User: How can an antibody grip a surface full of glutamates, lysines and asparagines, with only a few nonpolar side chains among them? The target is PTS sugar transporter subunit IIA from Sneathia, and the binder is an Fv.

Target: MYGVIVTAHGSLATGLESALKLVNGEMKNVKYCNFLETYTSEDIKEKIKKAIQELEDYEGIFILTDIMGGTPSNQAVLLSQNEKNIKVLGGVNFSMLYAAANAEGNMEVALKDILEEFKEVIGYFGQEEKSSEQALFSDGI

Starting Fv: VH: EVQLQESGTELVKPGASVKISCKASGYIFTSSRSHWVKQRPEQGLEWIGYIDPFNFFTKYNEKFKVKATLTADQSSSTAYMQLNSLTSEDSAVYFCKRNFFGEDSYEYWGQGTTLTVSS VL: DIELTQSPSSLSASLGGKVTITCKASQDVYGYLGWYQHKPGKGPRLLIHYASKLQPGIPSRFRGSGSGRDYSFSISNLEGGDIATYYCLQYSSGYTFGGGTKLEIK

Backbone model:
């Protein structure tokens, strides 16, 4: 079982917490670090560092960030260099959070599974689907 | 109290399909994966796959990718497994369960569904 | 796929004795290996995870060890309640059970 840290600009991290609580209930393995308008990079670094310490008993930690190369992401990457199994992801959404919170097994395999689940649930509602039904209703039929 | 109630014993003909159910109660159904495990009396346990009942993502043991189809119904808190093109090799007890590991997980298994494929 | 070779397939031992079961993986599982107890008429019960970590409420006479591909499980001070089939489970990549070890007392 892995610890999870969500860190993002504004209140996005606690916004995802609100949604996760509604769907899953309380998740003890997940911590949330908002990068608020008044924060410096040192402020968010200290919040992430504290969250890492609170999750030290887990097999490893996934840090989910909103924007690759943003301040929360950069501080998470720097902190990961001096810690055991820590992986930093960008582009967090609700499905990524859900998958990370439930991840098991080898961390490299778990990382691939989180990304696969994240990618497979992205889509839109319309007349074109990638199912066998969509193939049946294509122009060639 | 956490409970996983499986559908009852099934007797089916070769070549048919069967759909086994697993109704969850006592926890938030979308809070954990629903796993399926095959037990043969002399051969032990095999993991079939899981479904995330929140977003319906599935992951299968490669051995079962064609044999099994996993689905879930959030409104009834029920996971399903369909087994296709049944043969005598599919005669087994099938268990559903929550995640294998978790901080607050109590290890809960369904009672098992016995499937007999008559020749 | 990762295969697990569990040995022996069956054991007979005396009350108060000690038994050891081995599990060899076809590739490194990085310590992601658990041990299950399965008694007739009950669902399997997890005893040990991450090679050596006891589950809450499991007596310390159950012990796991190993790394890489090679893992072992032992039960000391055998009791009649230990009559069961024991399985290793790798969860490094997917989930694979060993073939099982049937333990009998006397």
């Amino acid at each position: 079982m892995y610890g999870v840290i969500v860190t993002a600009h504004g209140s996005l991290a606690t916004g995802l917490e609100s949604a996760l609580k509604l769907v899953n209930g309380e998740m003890k393995n997940v911590k949330y670090c908002n990068f608020l308008e008044t924060y410096t990079s040192e402020d968010i670094k200290e919040k992430i560092k504290k969250a890492i310490q609170e999750l030290e008993d887990y097999e490893g930690i996934f840090i989910l960030t909103d924007i690759m190369g943003g301040t929360p992401s950069n501080q998470a990457v720097l902190l990961s260099q001096n810690e055991k199994n820590i992986k930093v992801l960008g582009g967090v959404n609700f499905s990524m959070l859900y998958a990370a919170a439930n991840a098991e097994g080898n961390m490299e395999v778990a990382l691939k599974d989180i990304l696969e689940e994240f990618k497979e649930v992205i889509g839109y509602f319309g007349q074109e689907e990638k199912s066998s039904e969509q193939a049946l209703f294509s122009d060639g039929i | 109290e956490v409970q996983l109630q499986e559908s009852g014993t099934e007797l089916v003909k070769p070549g048919a399909s069967v759909k086994i159910s697993c109704k969850a109660s006592g926890y938030i159904f979308t809070s954990s994966r629903s796993h399926w495990v095959k037990q043969r009396p002399e051969q032990g346990l095999e993991w079939i796959g899981y479904i995330d009942p929140f977003n319906f993502f599935t992951k299968y043991n490669e051995k079962f990718k064609v044999k099994a189809t996993l689905t879930a119904d959030q409104s009834s808190s029920t996971a399903y497994m369909q087994l296709n093109s049944l043969t005598s090799e599919d005669s087994a007890v099938y268990f559903c369960k929550r995640n294998f590991f978790g901080e607050d997980s109590y290890e809960y298994w369904g009672q098992g569904t016995t499937l007999t494929v008559s020749s | 796929d990762i295969e697990l070779t569990q040995s022996p397939s069956s054991l007979s031992a005396s009350l108060g004795g000690k038994v050891t079961i081995t599990c060899k993986a076809s590739q490194d599982v990085y310590g992601y290996l658990g041990w299950y107890q399965h008694k007739p008429g009950k669902g399997p019960r997890l005893l040990i995870h991450y090679a050596s970590k006891l589950q809450p409420g499991i007596p310390s006479r159950f012990r796991g060890s190993g790394s890489g591909r090679d893992y072992s499980f032992s039960i000391s001070n055998l009791e009649g309640g230990d009559i069961a089939t024991y399985y290793c489970l790798q969860y490094s990549s997917g989930y694979t059970f060993g073939g099982g070890t049937k333990l009998e007392i006397k």

Advisor: Polar groups that give up water need replacement partners, while nonpolar ones need a close fit. Every structure and outcome here is computed, and none is measured. Numbering is sequential along each chain. Binder residues carry VH or VL, and all others belong to the target.

User: Does VL Y32H make the Fv bind better?

Advisor: Yes, predicted binding goes up. In CDR-L1, VL Tyr32 hydrogen-bonds to Tyr2 and rests against Glu59, Gly105 and Asn106. Histidine keeps that resting place but bonds to Glu59 instead. VL Tyr50 also gains bonds to Glu59 and the Met1 backbone, although VH Phe101 loses one to Glu104. The smaller, polar ring probably suits the acidic neighbor. This mutant becomes the incumbent, the best design so far and the base for further edits.

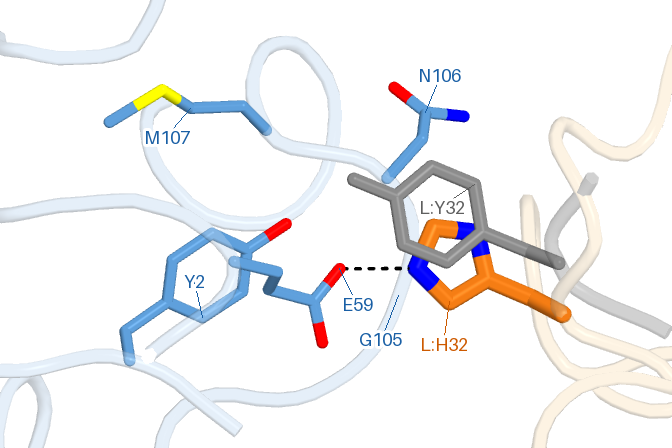
VL Y32H, with the old side chain gray, the new one orange, and target residues including Tyr2, Glu59 and Asn106 blue. Each close-up shows one of several predicted models, with close polar atoms joined by dashes; a bond that most other predictions lack is treated as absent in the text.

User: Is VL H32N/Y50K/S92H a downgrade from the incumbent?

Advisor: Yes, a large predicted downgrade, so the incumbent stays. The edits replace both VL partners of Glu59, along with the CDR-L3 serine that hydrogen-bonds to Asn106. Disturbing that polar network may be costly, but the mutant has no reliable placement from which to read new contacts.

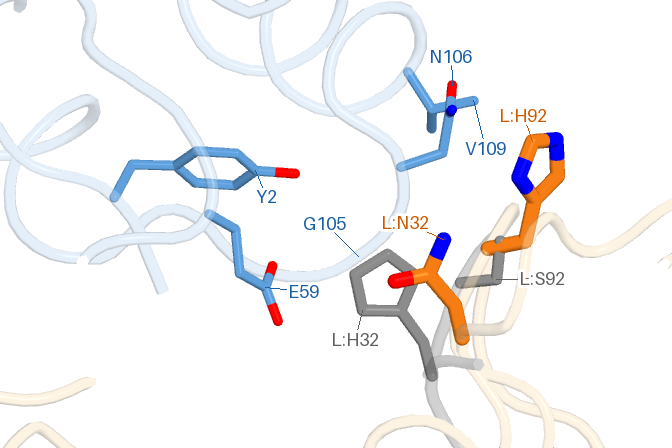
VL H32N/S92H near target Glu59, Gly105 and Asn106.

User: Does VH T30M/F54L/F101I give better affinity?

Advisor: Yes, better predicted affinity, and this is the new incumbent. In CDR-H1, VH Met30 trades threonine's hydrogen bond to the Val23 backbone for packing against that residue. In CDR-H2, VH Leu54 covers Val23, Phe94 and Tyr98 as phenylalanine did. In CDR-H3, VH Ile101 touches Met1 and Asn102 instead of Glu104. Flexible aliphatic chains may fit the nonpolar patch well enough to offset a lost salt bridge between VH Arg33 and Glu117, though no edit can be credited alone.

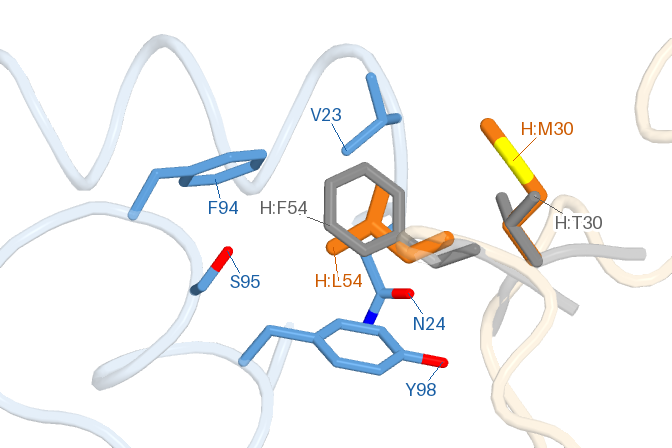
VH F54L/T30M beside target Val23, Phe94 and Tyr98.

User: Do VH F29Y/S31G/I101F and VL Y91W together improve binding?

Advisor: Yes, modelled binding rises, and all four are carried forward. The Fv shifts, and VH Tyr29 lies along Val23, Asn24 and Gly25, where phenylalanine had no lasting contact. VH Gly31 gives up serine's contact with Asn24, and both it and VH Met30 form backbone-to-backbone hydrogen bonds with Val23. The restored VH Phe101 now meets Asn24, Tyr98 and Asn102, and VH Arg33 pairs with Glu104. VL Trp91, like the tyrosine, only grazes the target. A closer CDR-H1 approach plausibly helps.

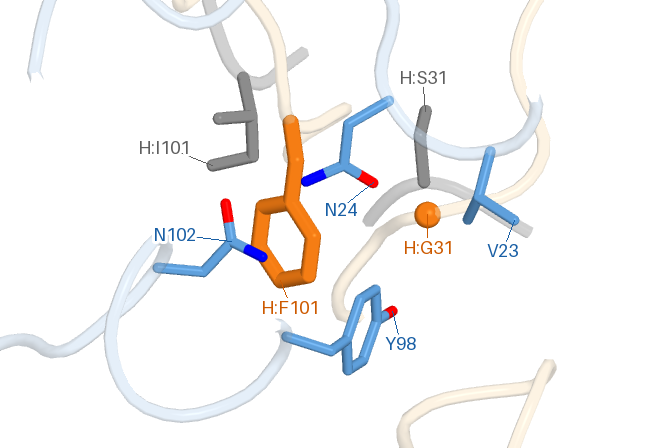
VH I101F/S31G near target Val23, Asn24, Tyr98 and Asn102, with the old binder laid onto the new pose.

User: Should VH G31W/F101Q with VL Y50V count as a downgrade?

Advisor: Yes, it is predicted to be far worse and is dropped. VH Trp31 reaches Val23 and Tyr98, but the Fv moves and the backbone bonds to Val23 disappear. VH Gln101 merely brushes Met1 and Asn102, and VL Val50 loses tyrosine's hold on Met1. Added bulk in one place and missing rings elsewhere could each contribute.

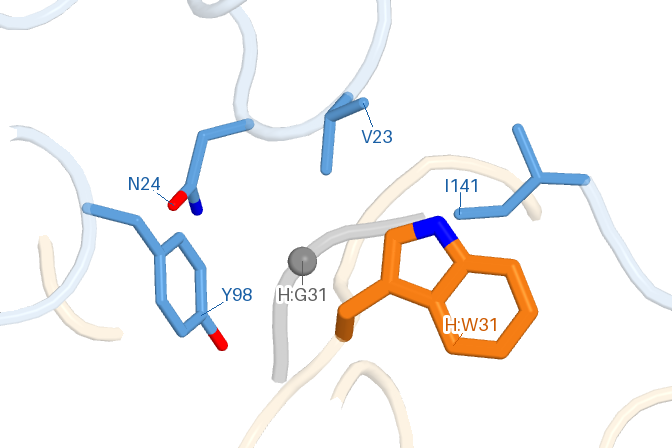
VH G31W beside target Val23, Asn24 and Tyr98.

User: Is affinity higher with VH F57Y/G102F/E103G?

Advisor: No, predicted affinity is much poorer, and the incumbent holds. In the incumbent, VH Phe57 lies across Glu116, Glu117 and Glu120, VH Gly102 skims Asn24, Glu26 and Met27, and VH Glu103 forms a salt bridge with Lys28. The mutant removes that charge and may crowd CDR-H3, but its position is too uncertain to tell.

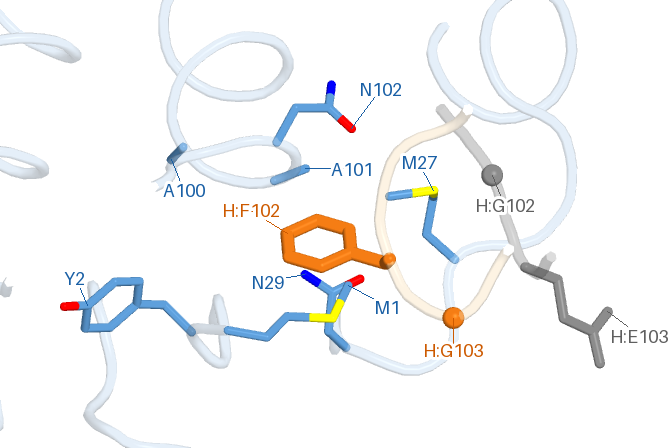
VH G102F/E103G laid onto the earlier design's pose, near target Met1, Met27 and Asn102.

User: Does VH G31D alone strengthen binding?

Advisor: No, it is predicted to bind worse and is not kept. Aspartate loses glycine's backbone bond to Val23 and finds no stable partner, while the salt bridge from VH Glu103 to Lys28 also goes. This suggests that a side chain here hinders the loop's close approach.

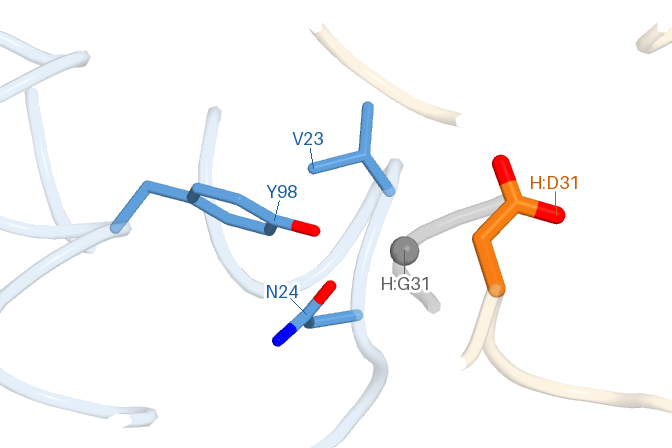
VH G31D near target Val23, Asn24 and Tyr98.

User: Is VH G31I/F57W/F101Y with VL Y50F a step down?

Advisor: Yes, a large predicted step down, leaving the incumbent in place. The Fv is displaced, with VH Ile31 against Tyr98 and the backbone bonds to Val23 gone. VH Trp57 loses Glu116, and VH Tyr101 leaves Asn24, Tyr98 and Asn102 for Met1 and a hydrogen bond to Glu104. VL Phe50, lacking a hydroxyl, swaps the bond to Met1 for contact with Glu59. The loosened CDR-H1 is a likely contributor.

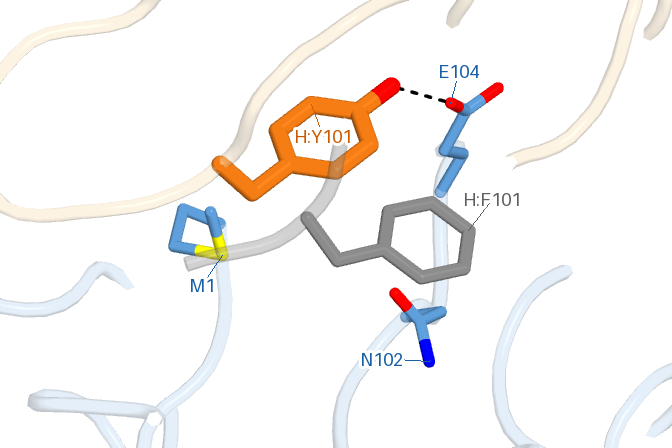
VH F101Y near target Met1, Asn102 and Glu104, with the old binder laid onto the new pose.

User: Does VH R33G/D52N with VL S92I raise affinity?

Advisor: No, computed affinity falls sharply, and the mutant is set aside. In the incumbent, VH Arg33 holds Glu104 and the Asn102 backbone, VH Asp52 bonds to Tyr98, and VL Ser92 bonds to Asn106. Neutralizing the aspartate might ease repulsion from Glu117, but losing the arginine and serine may cost more. No dependable complex emerges to settle this.

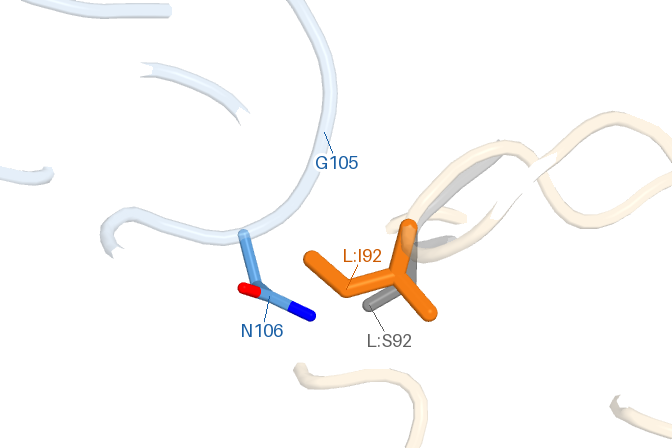
VL S92I laid onto the earlier design's pose, beside target Gly105 and Asn106.

User: Does VH F57W with VL Y30M/H32F/S93D bind better?

Advisor: No, predicted binding weakens, so nothing is kept. VH Trp57 covers the same glutamates as phenylalanine, VL Met30 still touches Asn106, and VL Asp93 leans on Val109, which serine only grazed. VL Phe32 occupies histidine's place but cannot hydrogen-bond to Glu59. That loss may matter, as may the broken bond between VH Gly31 and Val23.

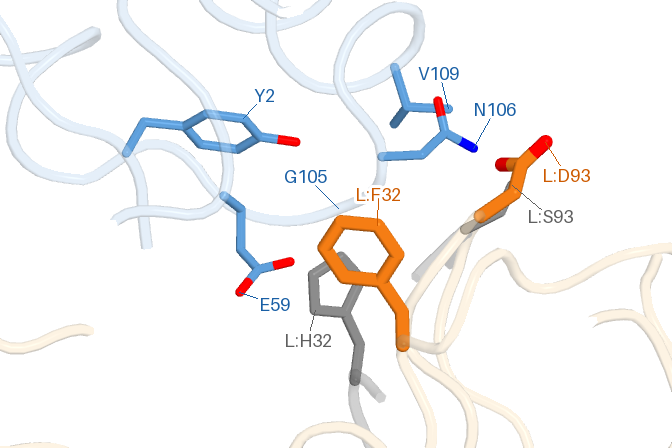
VL H32F/S93D near target Glu59, Asn106 and Val109.

User: Would VH N55Y/F57L with VL Y30A/Y50D be a downgrade?

Advisor: Yes, a predicted downgrade, and the incumbent remains. VH Tyr55 adds contact with Ser95 and Tyr98 but forfeits asparagine's hydrogen bond to Glu117. VH Leu57 no longer reaches Glu116, while VL Ala30 and VL Asp50 let go of Asn106 and Met1, respectively. The new ring apparently cannot repay these losses.

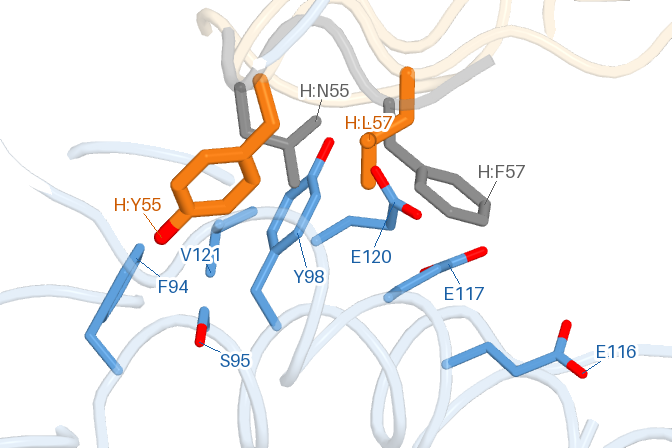
VH N55Y/F57L beside target Tyr98, Glu116, Glu117 and Val121.

User: Does VH P53M give better affinity than the incumbent has?

Advisor: Yes, better predicted affinity, so it takes over. Neither proline nor methionine makes lasting target contact, so direct contacts do not explain the gain. Nearby, VH Leu54 regains Phe94 and VH Asn55 settles against Glu117. Removing proline's constraint may let CDR-H2 sit better.

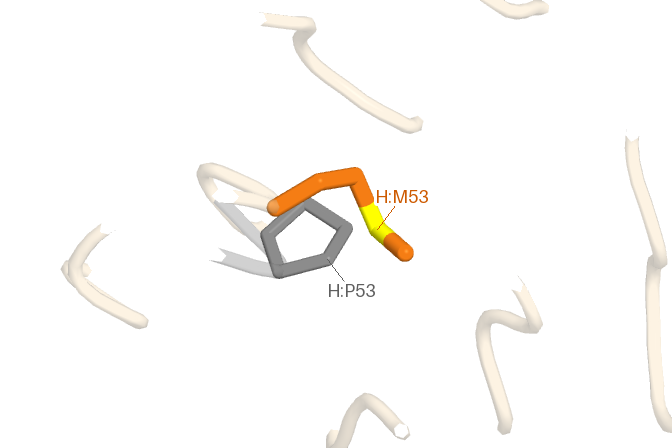
VH P53M, with no target residue close enough to be drawn.

User: Does VL S93N improve binding?

Advisor: No, predicted binding stays about the same, and serine is retained. Asparagine rests on Val109, where serine only skimmed that residue and Asn106. A polar amide against a nonpolar side chain probably offers little.

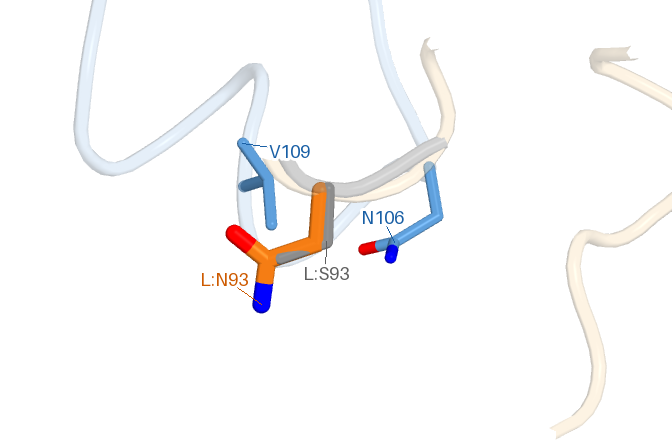
VL S93N beside target Asn106 and Val109.

User: Is VH G31H a downgrade?

Advisor: Yes, it is predicted to be worse and is discarded. Histidine makes only glancing contact with Val23, Asn24 and Tyr98. The backbone bonds to Val23 vanish, VH Tyr29 slips off that residue, and VH Leu54 loses Phe94. As with aspartate, the side chain seems to hold the loop away.

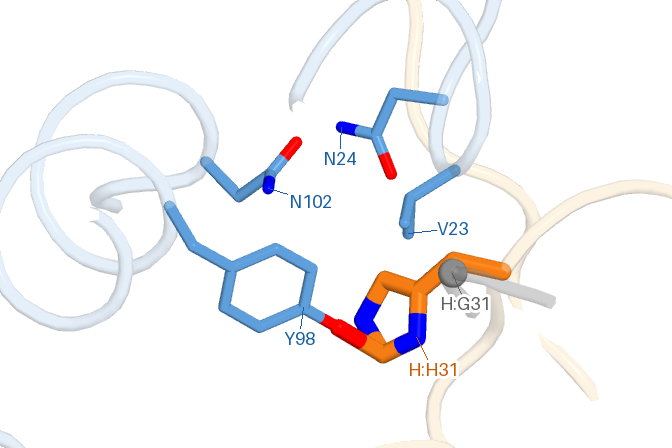
VH G31H near target Val23, Asn24 and Tyr98.

User: Which design comes out best overall?

Advisor: The one carrying VH F29Y/T30M/S31G/P53M/F54L and VL Y32H/Y91W. It is predicted to bind far better than the start, with a confidently modelled interface.

Final Fv: VH: EVQLQESGTELVKPGASVKISCKASGYIYMGSRSHWVKQRPEQGLEWIGYIDMLNFFTKYNEKFKVKATLTADQSSSTAYMQLNSLTSEDSAVYFCKRNFFGEDSYEYWGQGTTLTVSS VL: DIELTQSPSSLSASLGGKVTITCKASQDVYGHLGWYQHKPGKGPRLLIHYASKLQPGIPSRFRGSGSGRDYSFSISNLEGGDIATYYCLQWSSGYTFGGGTKLEIK

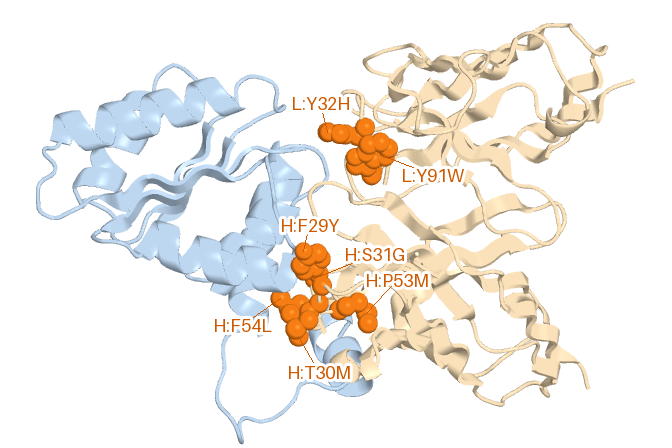
The whole final complex, with the target pale blue, the binder pale orange, and side chains that differ from the start as orange spheres.

User: What does this target want from a binder?

Advisor: The predictions favor a close backbone approach to Val23, with glycine at VH 31 and VH Tyr29 and VH Met30 alongside. They favor nonpolar cover from VH Leu54 over Val23, Phe94 and Tyr98, and from VH Phe101 over Asn24, Tyr98 and Asn102. Methionine is preferred to proline at VH 53, probably for indirect reasons.

Around that core, the favored design supplies polar partners: VL His32 and VL Tyr50 for Glu59, VL Ser92 for Asn106, and VH Asn55 for Glu117. Opposite charges pair VH Arg33 with Glu104, VH Lys59 with Asp113, and VH Glu103 with Lys28, while VH Phe57 covers the helical glutamates. Apart from histidine at VL 32, these preferences rest on combined edits or on contacts alone.

The predictions argue against adding a side chain at VH 31 and, less directly, against bulk at VH 102 or trading established hydrogen bonds and salt bridges for extra packing.